Biochemist: The target is a putative gamma-glutamylcyclotransferase from Pseudomonadota.

Target sequence: MRFFFYGTLLDPDVTALVLGRRMAPGMFQRAILPGHARWRVQGGSYPIVVPDARAEVVGAVVSGLSQRDIERLARYEGPGYRIAPLKVKLGGVTTVVSVFEPVKSRLQPSRDVWDLHQWQLQAKRAFISRVRAALSAPPAYSRP

Starting minibinder: ERSYRSFQKGDSNLPIDSDGLRLGMEASALGEEAIERFDGDVAEAKRRFNRQVEALIREYAARNPAEAAEAFARYLLRMRREIFAELEERARAR

Structure prediction before any mutation:
């Protein structure tokens, strides 16, 4: 299962934190998601992608993920996102991959285009601190 | 004392359990293979991939609750739709 990353998981420090290891640079390949736009989510610093026939999103396809890696990614993305199949352009070739897409009713785009470099300068440090705290917190054992 | 939010409940198309991820990963590999091995016979390629999808849906449903089995089926049928559309596009490009 190959994944298209379009947001915070494009940052190598975020992926290392989430997966518990530094990934090799060659596991990331530049890819384009046509017919979508990338916005900052309302009330947050991270992005959301939405359909837009006149736009495209530049991101990366990641290969070589284990089942446990995908579990960790799903935990990181949280209940506001779901795993779905989608077509991307990888080296100019249409490829079917997996993506974390927003759940319709809970996340809304702002009017701000989301930019990785701007996010890395302005939001990354605080974001990583929150993610590190969330991943270190003990699980709830009272669940059925 | 603070509860963790579980991603595996409610909103996921793909069940985040051992069977769901294992069989979902298998479906992805079979979909990639269907496109890679495509030789221009759309009907044959679709029929073969559909049999594989249906077998994976049955395997999941045999071991898992009905609600989870419905979610798993929805995910695989969505993947099938995307693979079928790509096979048709490649047939037109030949």
């Amino acid at each position: 299962m190959r994944f298209f990353f379009y947001g915070t998981l494009l940052d190598p420090d975020v992926t290392a934190l989430v997966l518990g290891r530094r990934m090799a640079p060659g596991m990331f390949q530049r890819a384009i998601l046509p017919g979508h736009a990338r916005w900052r989510v309302q009330g947050g610093s991270y992005p959301i992608v939405v359909p837009d026939a006149r736009a495209e999103v530049v991101g990366a396809v990641v290969s070589g993920l284990s089942q446990r890696d995908i579990e960790r990614l799903a935990r990181y993305e949280g209940p506001g996102y779901r795993i779905a199949p989608l077509k991307v352009k990888l080296g100019g070739v249409t490829t079917v991959v997996s993506v974390f897409e927003p759940v319709k009713s809970r996340l809304q785009p702002s009017r701000d285009v989301w930019d990785l470099h701007q996010w890395q300068l302005q939001a990354k440090r605080a974001f990583i601190s929150r993610v590190r705290a969330a991943l270190s917190a003990p699980p709830a054992y009272s669940r059925p | 004392e603070r509860s963790y939010r579980s991603f595996q409940k409610g909103d996921s198309n793909l069940p985040i359990d051992s069977d769901g991820l294992r069989l979902g990963m298998e479906a992805s590999a079979l979909g990639e293979e269907a496109i890679e091995r495509f030789d221009g016979d759309v009907a044959e390629a679709k029929r073969r991939f559909n049999r594989q999808v249906e077998a994976l849906i049955r395997e999941y449903a045999a071991r898992n609750p009905a609600e989870a089995a419905e979610a798993f089926a929805r995910y695989l049928l969505r993947m099938r739709r995307e693979i079928f559309a790509e096979l048709e596009e490649r047939a037109r490009a030949r």

Structural biologist: All structures and binding effects here are computed predictions, not experimental measurements.

Biochemist: What does Phe7Tyr do to the starting design?

Structural biologist: Phe7, in the binder's first helix, only grazes target Pro79. The edit leaves the ranking about where it was. Tyrosine brushes target Arg82 instead, so the added hydroxyl apparently finds no useful partner. The start remains the incumbent, the best design so far, on which the next edit is made.

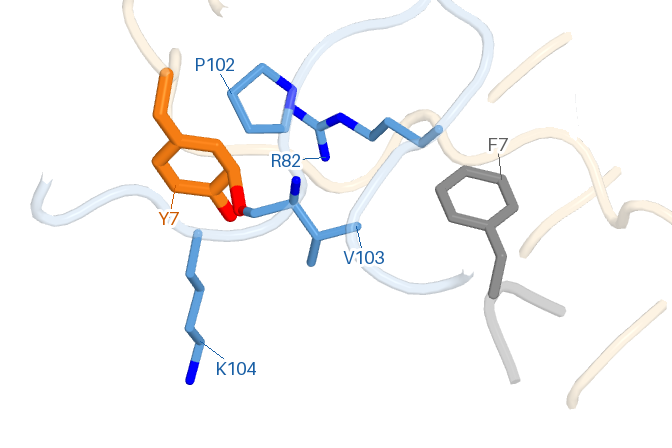
Phe7Tyr near target Arg82, Pro102, Val103 and Lys104, with the old binder overlaid on the new pose, the old side chain gray, the new one orange and target residues blue. Here and below, any dashes link polar atoms that lie close in one sampled model; a bond that most other predictions lack is treated as absent in the text.

Biochemist: And Ser18Ala, in the second helix?

Structural biologist: Ser18 hydrogen-bonds through its backbone to target Gln67. Predicted affinity is essentially unchanged, and serine stays. Alanine keeps the bond, which needs no side-chain hydroxyl. The binder shifts, bringing its Tyr4 against target Ile48 and its Asp11 into a salt bridge with target Arg82, without net benefit.

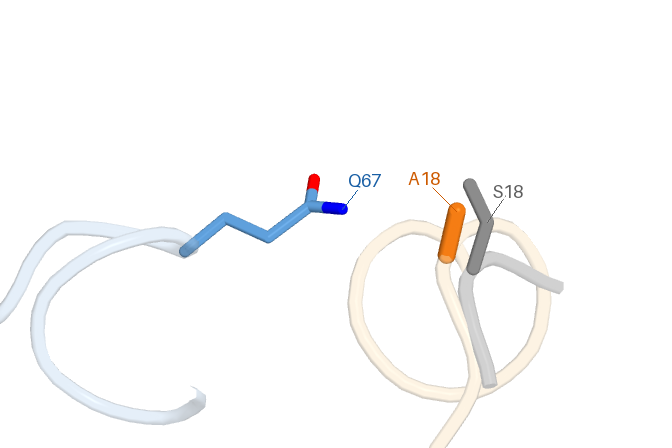
Ser18Ala beside target Gln67.

Biochemist: What about reversing a charge with Glu86Arg?

Structural biologist: Glu86, in the fourth helix, forms a salt bridge with target Lys87 and rests against target Thr94. This design ranks worse and is dropped. It has no reliable predicted placement, but putting a positive charge beside the lysine plausibly turns attraction into repulsion.

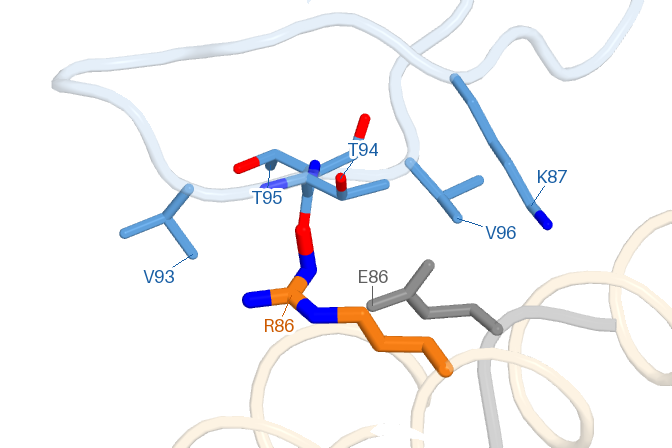
Glu86Arg with target Lys87 and Val93 through Val96.

Biochemist: How does Arg5Phe fare?

Structural biologist: Arg5, in the first helix, makes only glancing contact with target Pro79. The two designs come out about level, so the incumbent stands. Phenylalanine finds no lasting partner, which suggests this position offers a ring little to bury itself against.

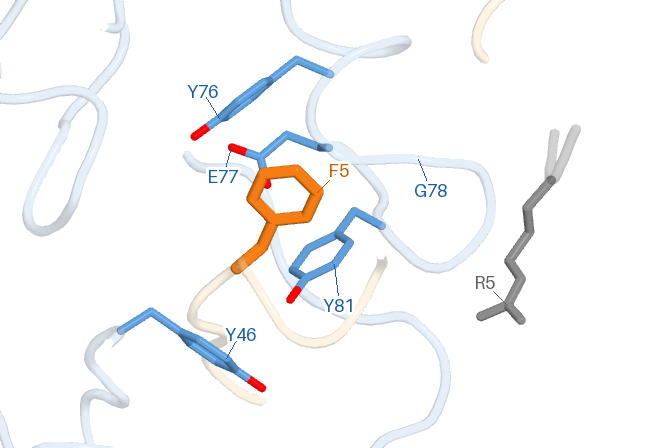
Arg5Phe near target Tyr46, Tyr76 and Tyr81, with the old binder overlaid on the new pose.

Biochemist: What happens with Tyr75Asn?

Structural biologist: Tyr75 reaches from the fourth helix across Ile83, Ala84 and Pro85 on a target strand. Predicted affinity falls, and tyrosine stays. The new complex is too uncertain to read contacts from, though a short, polar amide probably cannot cover that nonpolar patch as a ring does.

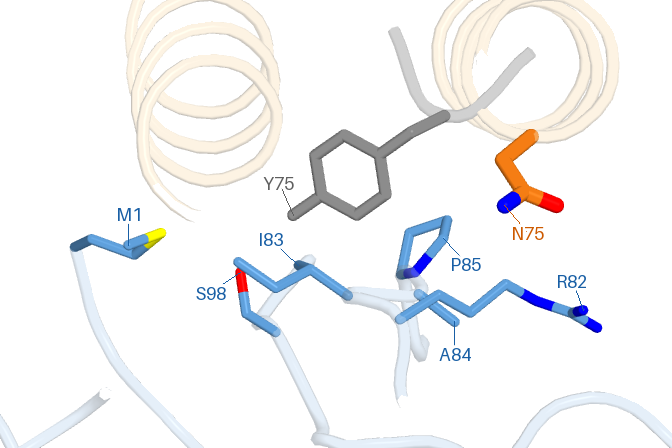
Tyr75Asn with target Ile83, Ala84, Pro85 and Ser98.

Biochemist: And Arg90His, farther along that helix?

Structural biologist: Arg90 hydrogen-bonds to the backbone of target Thr94. The calculation has no real preference, so the edit is left out. Histidine makes no steady contact, and in a shifted pose binder Glu32 lies against target Arg2. The hydrogen bond seems dispensable, or else the shift compensates for it.

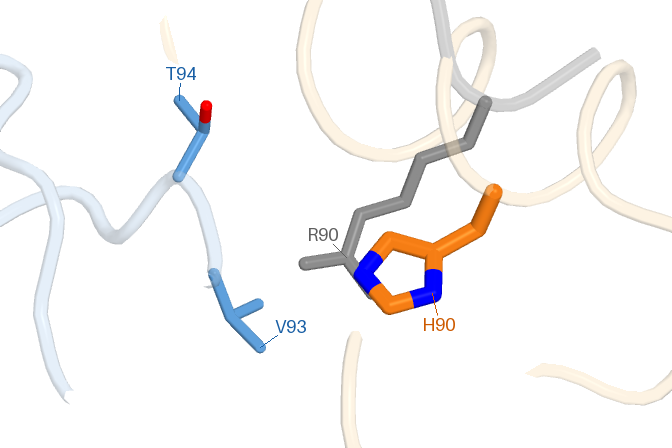
Arg90His beside target Val93 and Thr94.

Biochemist: What does Glu82Phe do?

Structural biologist: Glu82, also in the fourth helix, sits against target Pro85 and Val96. The edit comes out ahead in the prediction, giving a new incumbent. The pose adjusts, and phenylalanine keeps both contacts while adding target Leu86 and Lys87. A ring likely suits this largely nonpolar surface better than a carboxylate, which is costly to strip of water. Even lysine offers a hydrocarbon stem for packing.

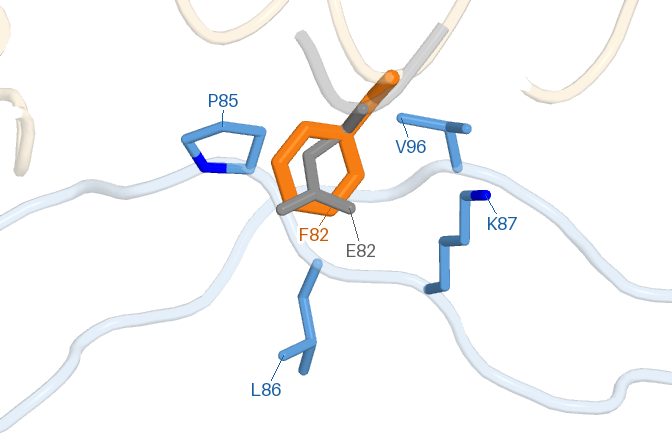
Glu82Phe with target Pro85, Leu86, Lys87 and Val96.

Biochemist: With Phe82 in place, what about Ser12Val?

Structural biologist: Ser12, in the loop between the first two helices, scarcely reaches target Arg82 and Ile83. The predicted gain is large, and this design becomes the incumbent. Valine settles against target Pro85 as the binder repositions. Binder Leu14 gains a backbone-to-backbone hydrogen bond with target Ile83, binder Tyr75 hydrogen-bonds to target Ser98, and binder Glu32 leans on target Arg2. Valine is nonpolar and tends toward an extended backbone, so it may help align the loop with the target strand.

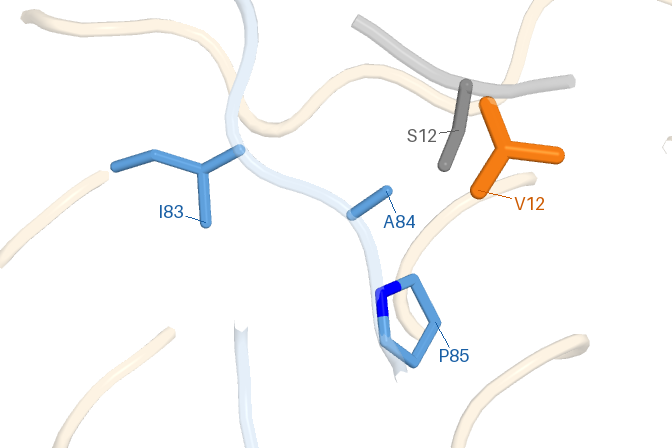
Ser12Val with target Ile83, Ala84 and Pro85.

Biochemist: How does Tyr75Leu compare with that design?

Structural biologist: Tyr75 now has its hydrogen bond to target Ser98 as well as its packing over target Ile83, Ala84 and Pro85. Leucine is strongly disfavored by the calculation and is discarded. No dependable pose emerges. Since asparagine also lost ground, I infer that the site prefers a broad ring, perhaps with its hydroxyl, and that hydrophobicity alone is insufficient.

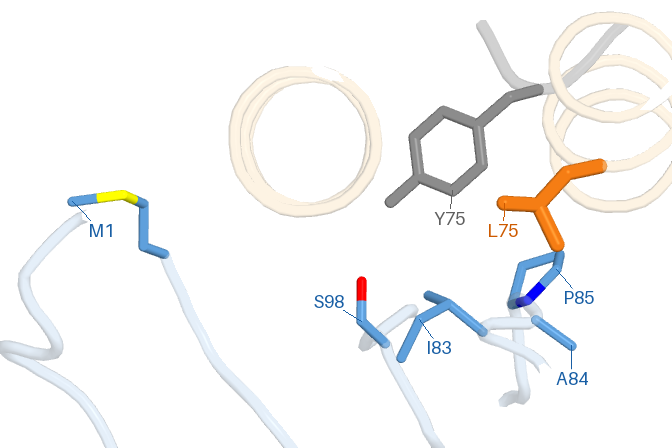
Tyr75Leu with target Met1, Ile83, Ala84, Pro85 and Ser98.

Biochemist: And the opposite exchange elsewhere, Leu21Tyr?

Structural biologist: Leu21, in the second helix, nestles against Gln67, Ile70 and Glu71 on a target helix. The design ranks far worse, so leucine stays. The binder cannot be placed with confidence. Possibly the longer, rigid tyrosine does not fit where the two helices meet.

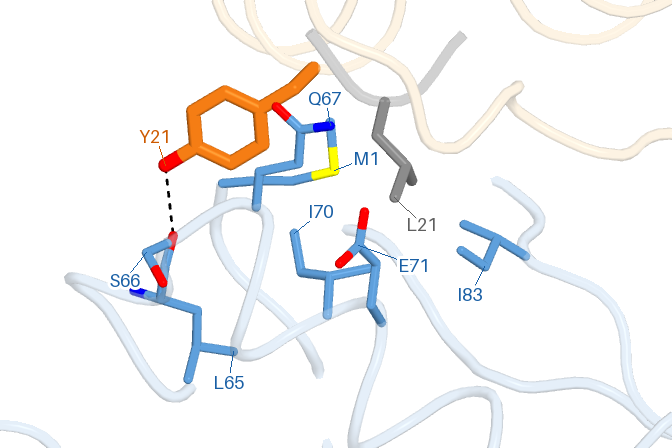
Leu21Tyr with target Gln67, Ile70, Glu71 and their neighbors.

Biochemist: What about Glu1Asp, at the binder's amino terminus?

Structural biologist: Glu1 has no persistent contact with the target. Predicted affinity holds about steady, and the incumbent is unchanged. Aspartate has none either, so shortening the side chain while keeping its charge probably goes unnoticed at the interface.

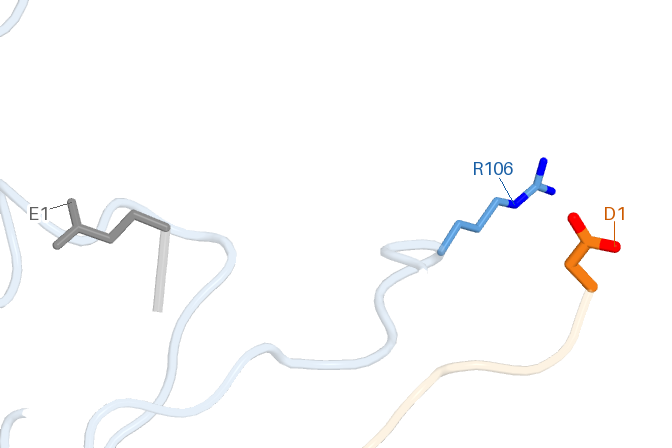
Glu1Asp near target Arg106, with the old binder overlaid on the new pose.

Biochemist: And Glu1Met?

Structural biologist: It replaces the same unengaged glutamate. This design comes out behind in the prediction and is set aside. The pose moves, but methionine also lacks a steady partner, so the contacts do not explain the loss.

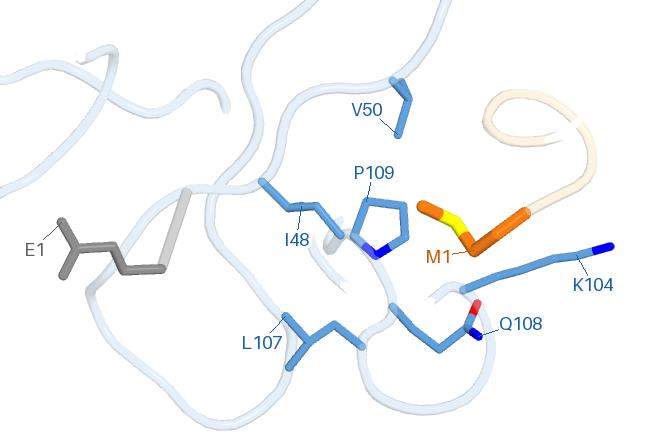
Glu1Met near target Ile48, Val50 and Leu107, with the old binder overlaid on the new pose.

Biochemist: Back in the loop, what does Val12Met do?

Structural biologist: Val12 rests on target Pro85. Predicted affinity falls sharply, and valine is retained. The binder shifts, leaving methionine without a stable contact. Although nonpolar, its flexible, unbranched chain may not seat the loop as compact valine does.

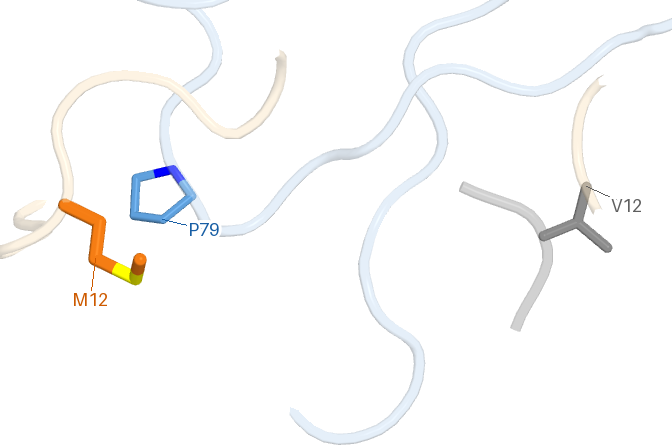
Val12Met near target Pro79, with the old binder overlaid on the new pose.

Biochemist: What about Val12Glu?

Structural biologist: That puts a charge where valine meets target Pro85. The result is a large predicted loss, so the incumbent stands. In the altered pose glutamate holds on to nothing, and binder Asp11 loses its salt bridge with target Arg82. A carboxylate is presumably a poor match for the proline ring, even with an arginine nearby.

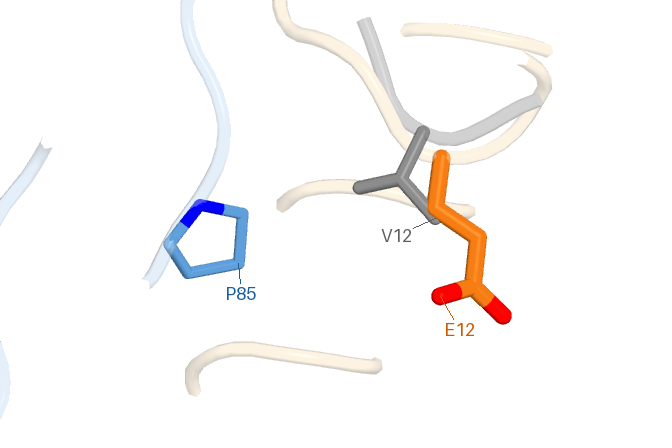
Val12Glu beside target Pro85.

Biochemist: How does Gly31Ala fare?

Structural biologist: Gly31, in the second helix, does not consistently touch the target. The design ranks about the same, and the edit is not carried forward. Alanine stays clear of the target too. It generally stabilizes helices relative to glycine, but no benefit shows here.

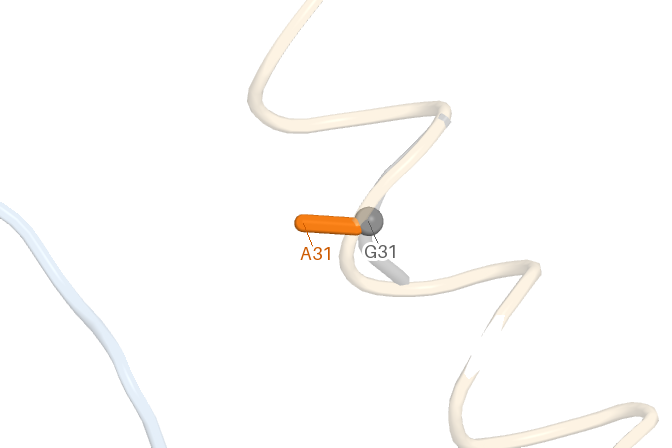
Gly31Ala, with no target residue close enough to draw.

Biochemist: What happens with Glu86Leu?

Structural biologist: In the incumbent, Glu86 only skims target Thr94, Thr95 and Val96. Predicted affinity rises, and the edit joins Val12 and Phe82 in a new incumbent. Leucine packs against target Thr94 and Val96, while binder Val12 gains a backbone hydrogen bond to target Arg82. The methyl groups on that target strand probably suit leucine better than a charged residue, which also fits the result with arginine.

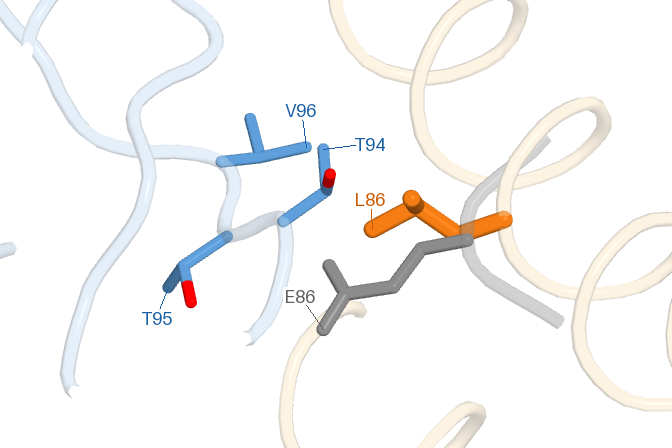
Glu86Leu with target Thr94, Thr95 and Val96.

Biochemist: What does Glu1Met do on this background?

Structural biologist: Glu1 now just brushes target Leu107. This time the prediction is about even, and glutamate stays. Methionine again has no steady contact, and binder Phe7 loses its packing against target Leu33, Leu86 and Val99 at no evident cost. The effect of an edit can apparently depend on the design that receives it.

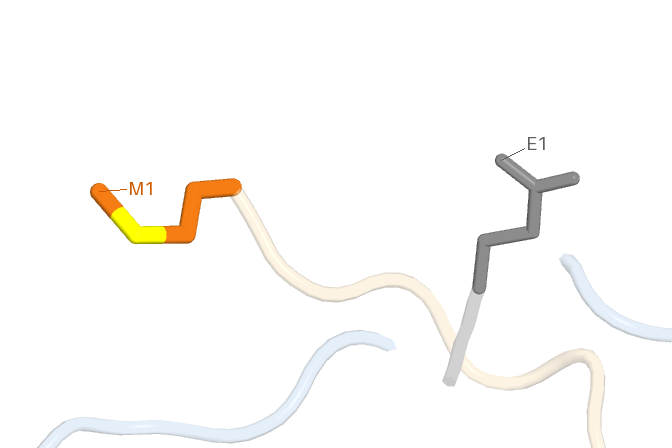
Glu1Met, with the old binder overlaid on the new pose and no target residue close enough to draw.

Biochemist: And Val12Trp?

Structural biologist: Val12 now lies against target Ala84 and Pro85, with its backbone bonded to target Arg82. Tryptophan ranks worse and is not kept. It preserves those contacts, but others change. Binder Glu1 meets target Arg106, and binder Tyr4 forms a backbone-to-backbone hydrogen bond with target Ser105. Meanwhile binder Phe7 leaves target Leu33 and Leu86, and binder Leu14 leaves target Met1. Accommodating the ring may disturb packing elsewhere, though size cannot be the whole story, since the smaller methionine cost more on the previous incumbent.

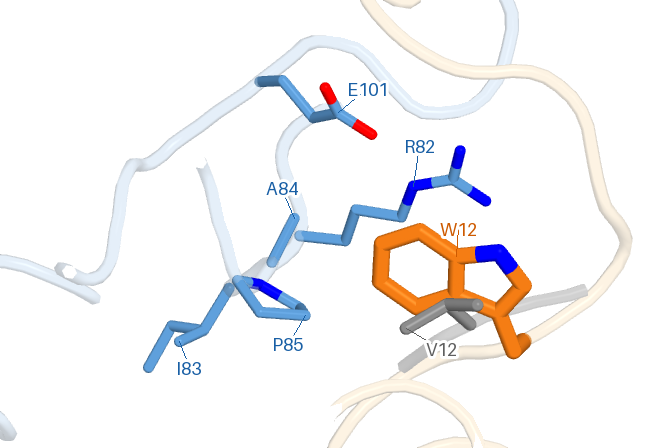
Val12Trp with target Arg82 through Pro85 and Glu101.

Biochemist: Which design is best overall?

Structural biologist: The one carrying Ser12Val + Glu82Phe + Glu86Leu. It ranks far better than the start, and its interface is predicted with confidence.

Final sequence: ERSYRSFQKGDVNLPIDSDGLRLGMEASALGEEAIERFDGDVAEAKRRFNRQVEALIREYAARNPAEAAEAFARYLLRMRRFIFALLEERARAR

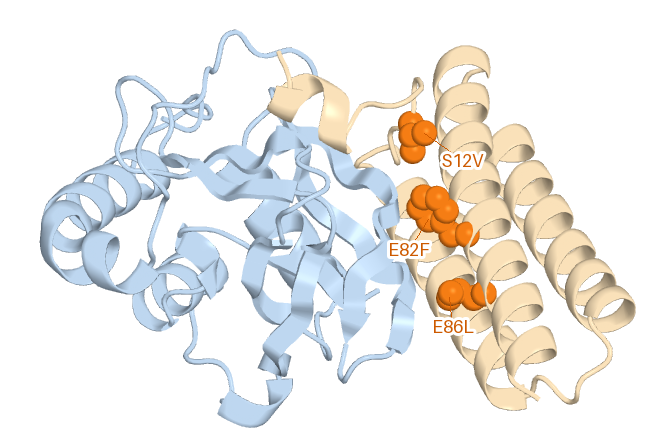
The whole final complex, with the target pale blue, the binder pale orange and side chains that differ from the start as orange spheres.

Biochemist: So what does this target want from a binder?

Structural biologist: The predictions favor well-fitted nonpolar cover for the target strands around Pro85 and Val96. On the binder, that means compact valine at 12, phenylalanine at 82 and leucine at 86. They also favor tyrosine at 75, spanning target Ile83 to Pro85 and bonding to Ser98, and leucine at 21 against the target helix.

In the model, binder Leu14 pairs its backbone with target Ile83, binder Met25 covers target Met1 and Ile70, and binder Glu32 forms a salt bridge with target Arg2, though no edit tests those positions.

The calculation disfavors methionine, glutamate or tryptophan at binder position 12, asparagine or leucine at 75, tyrosine at 21 and arginine at 86. The edits tried at 5, 7, 18, 31 and 90 make little difference, and those at 1 bring no gain. Added hydrophobicity appears to raise predicted affinity only where the side chain's shape suits the surface it meets.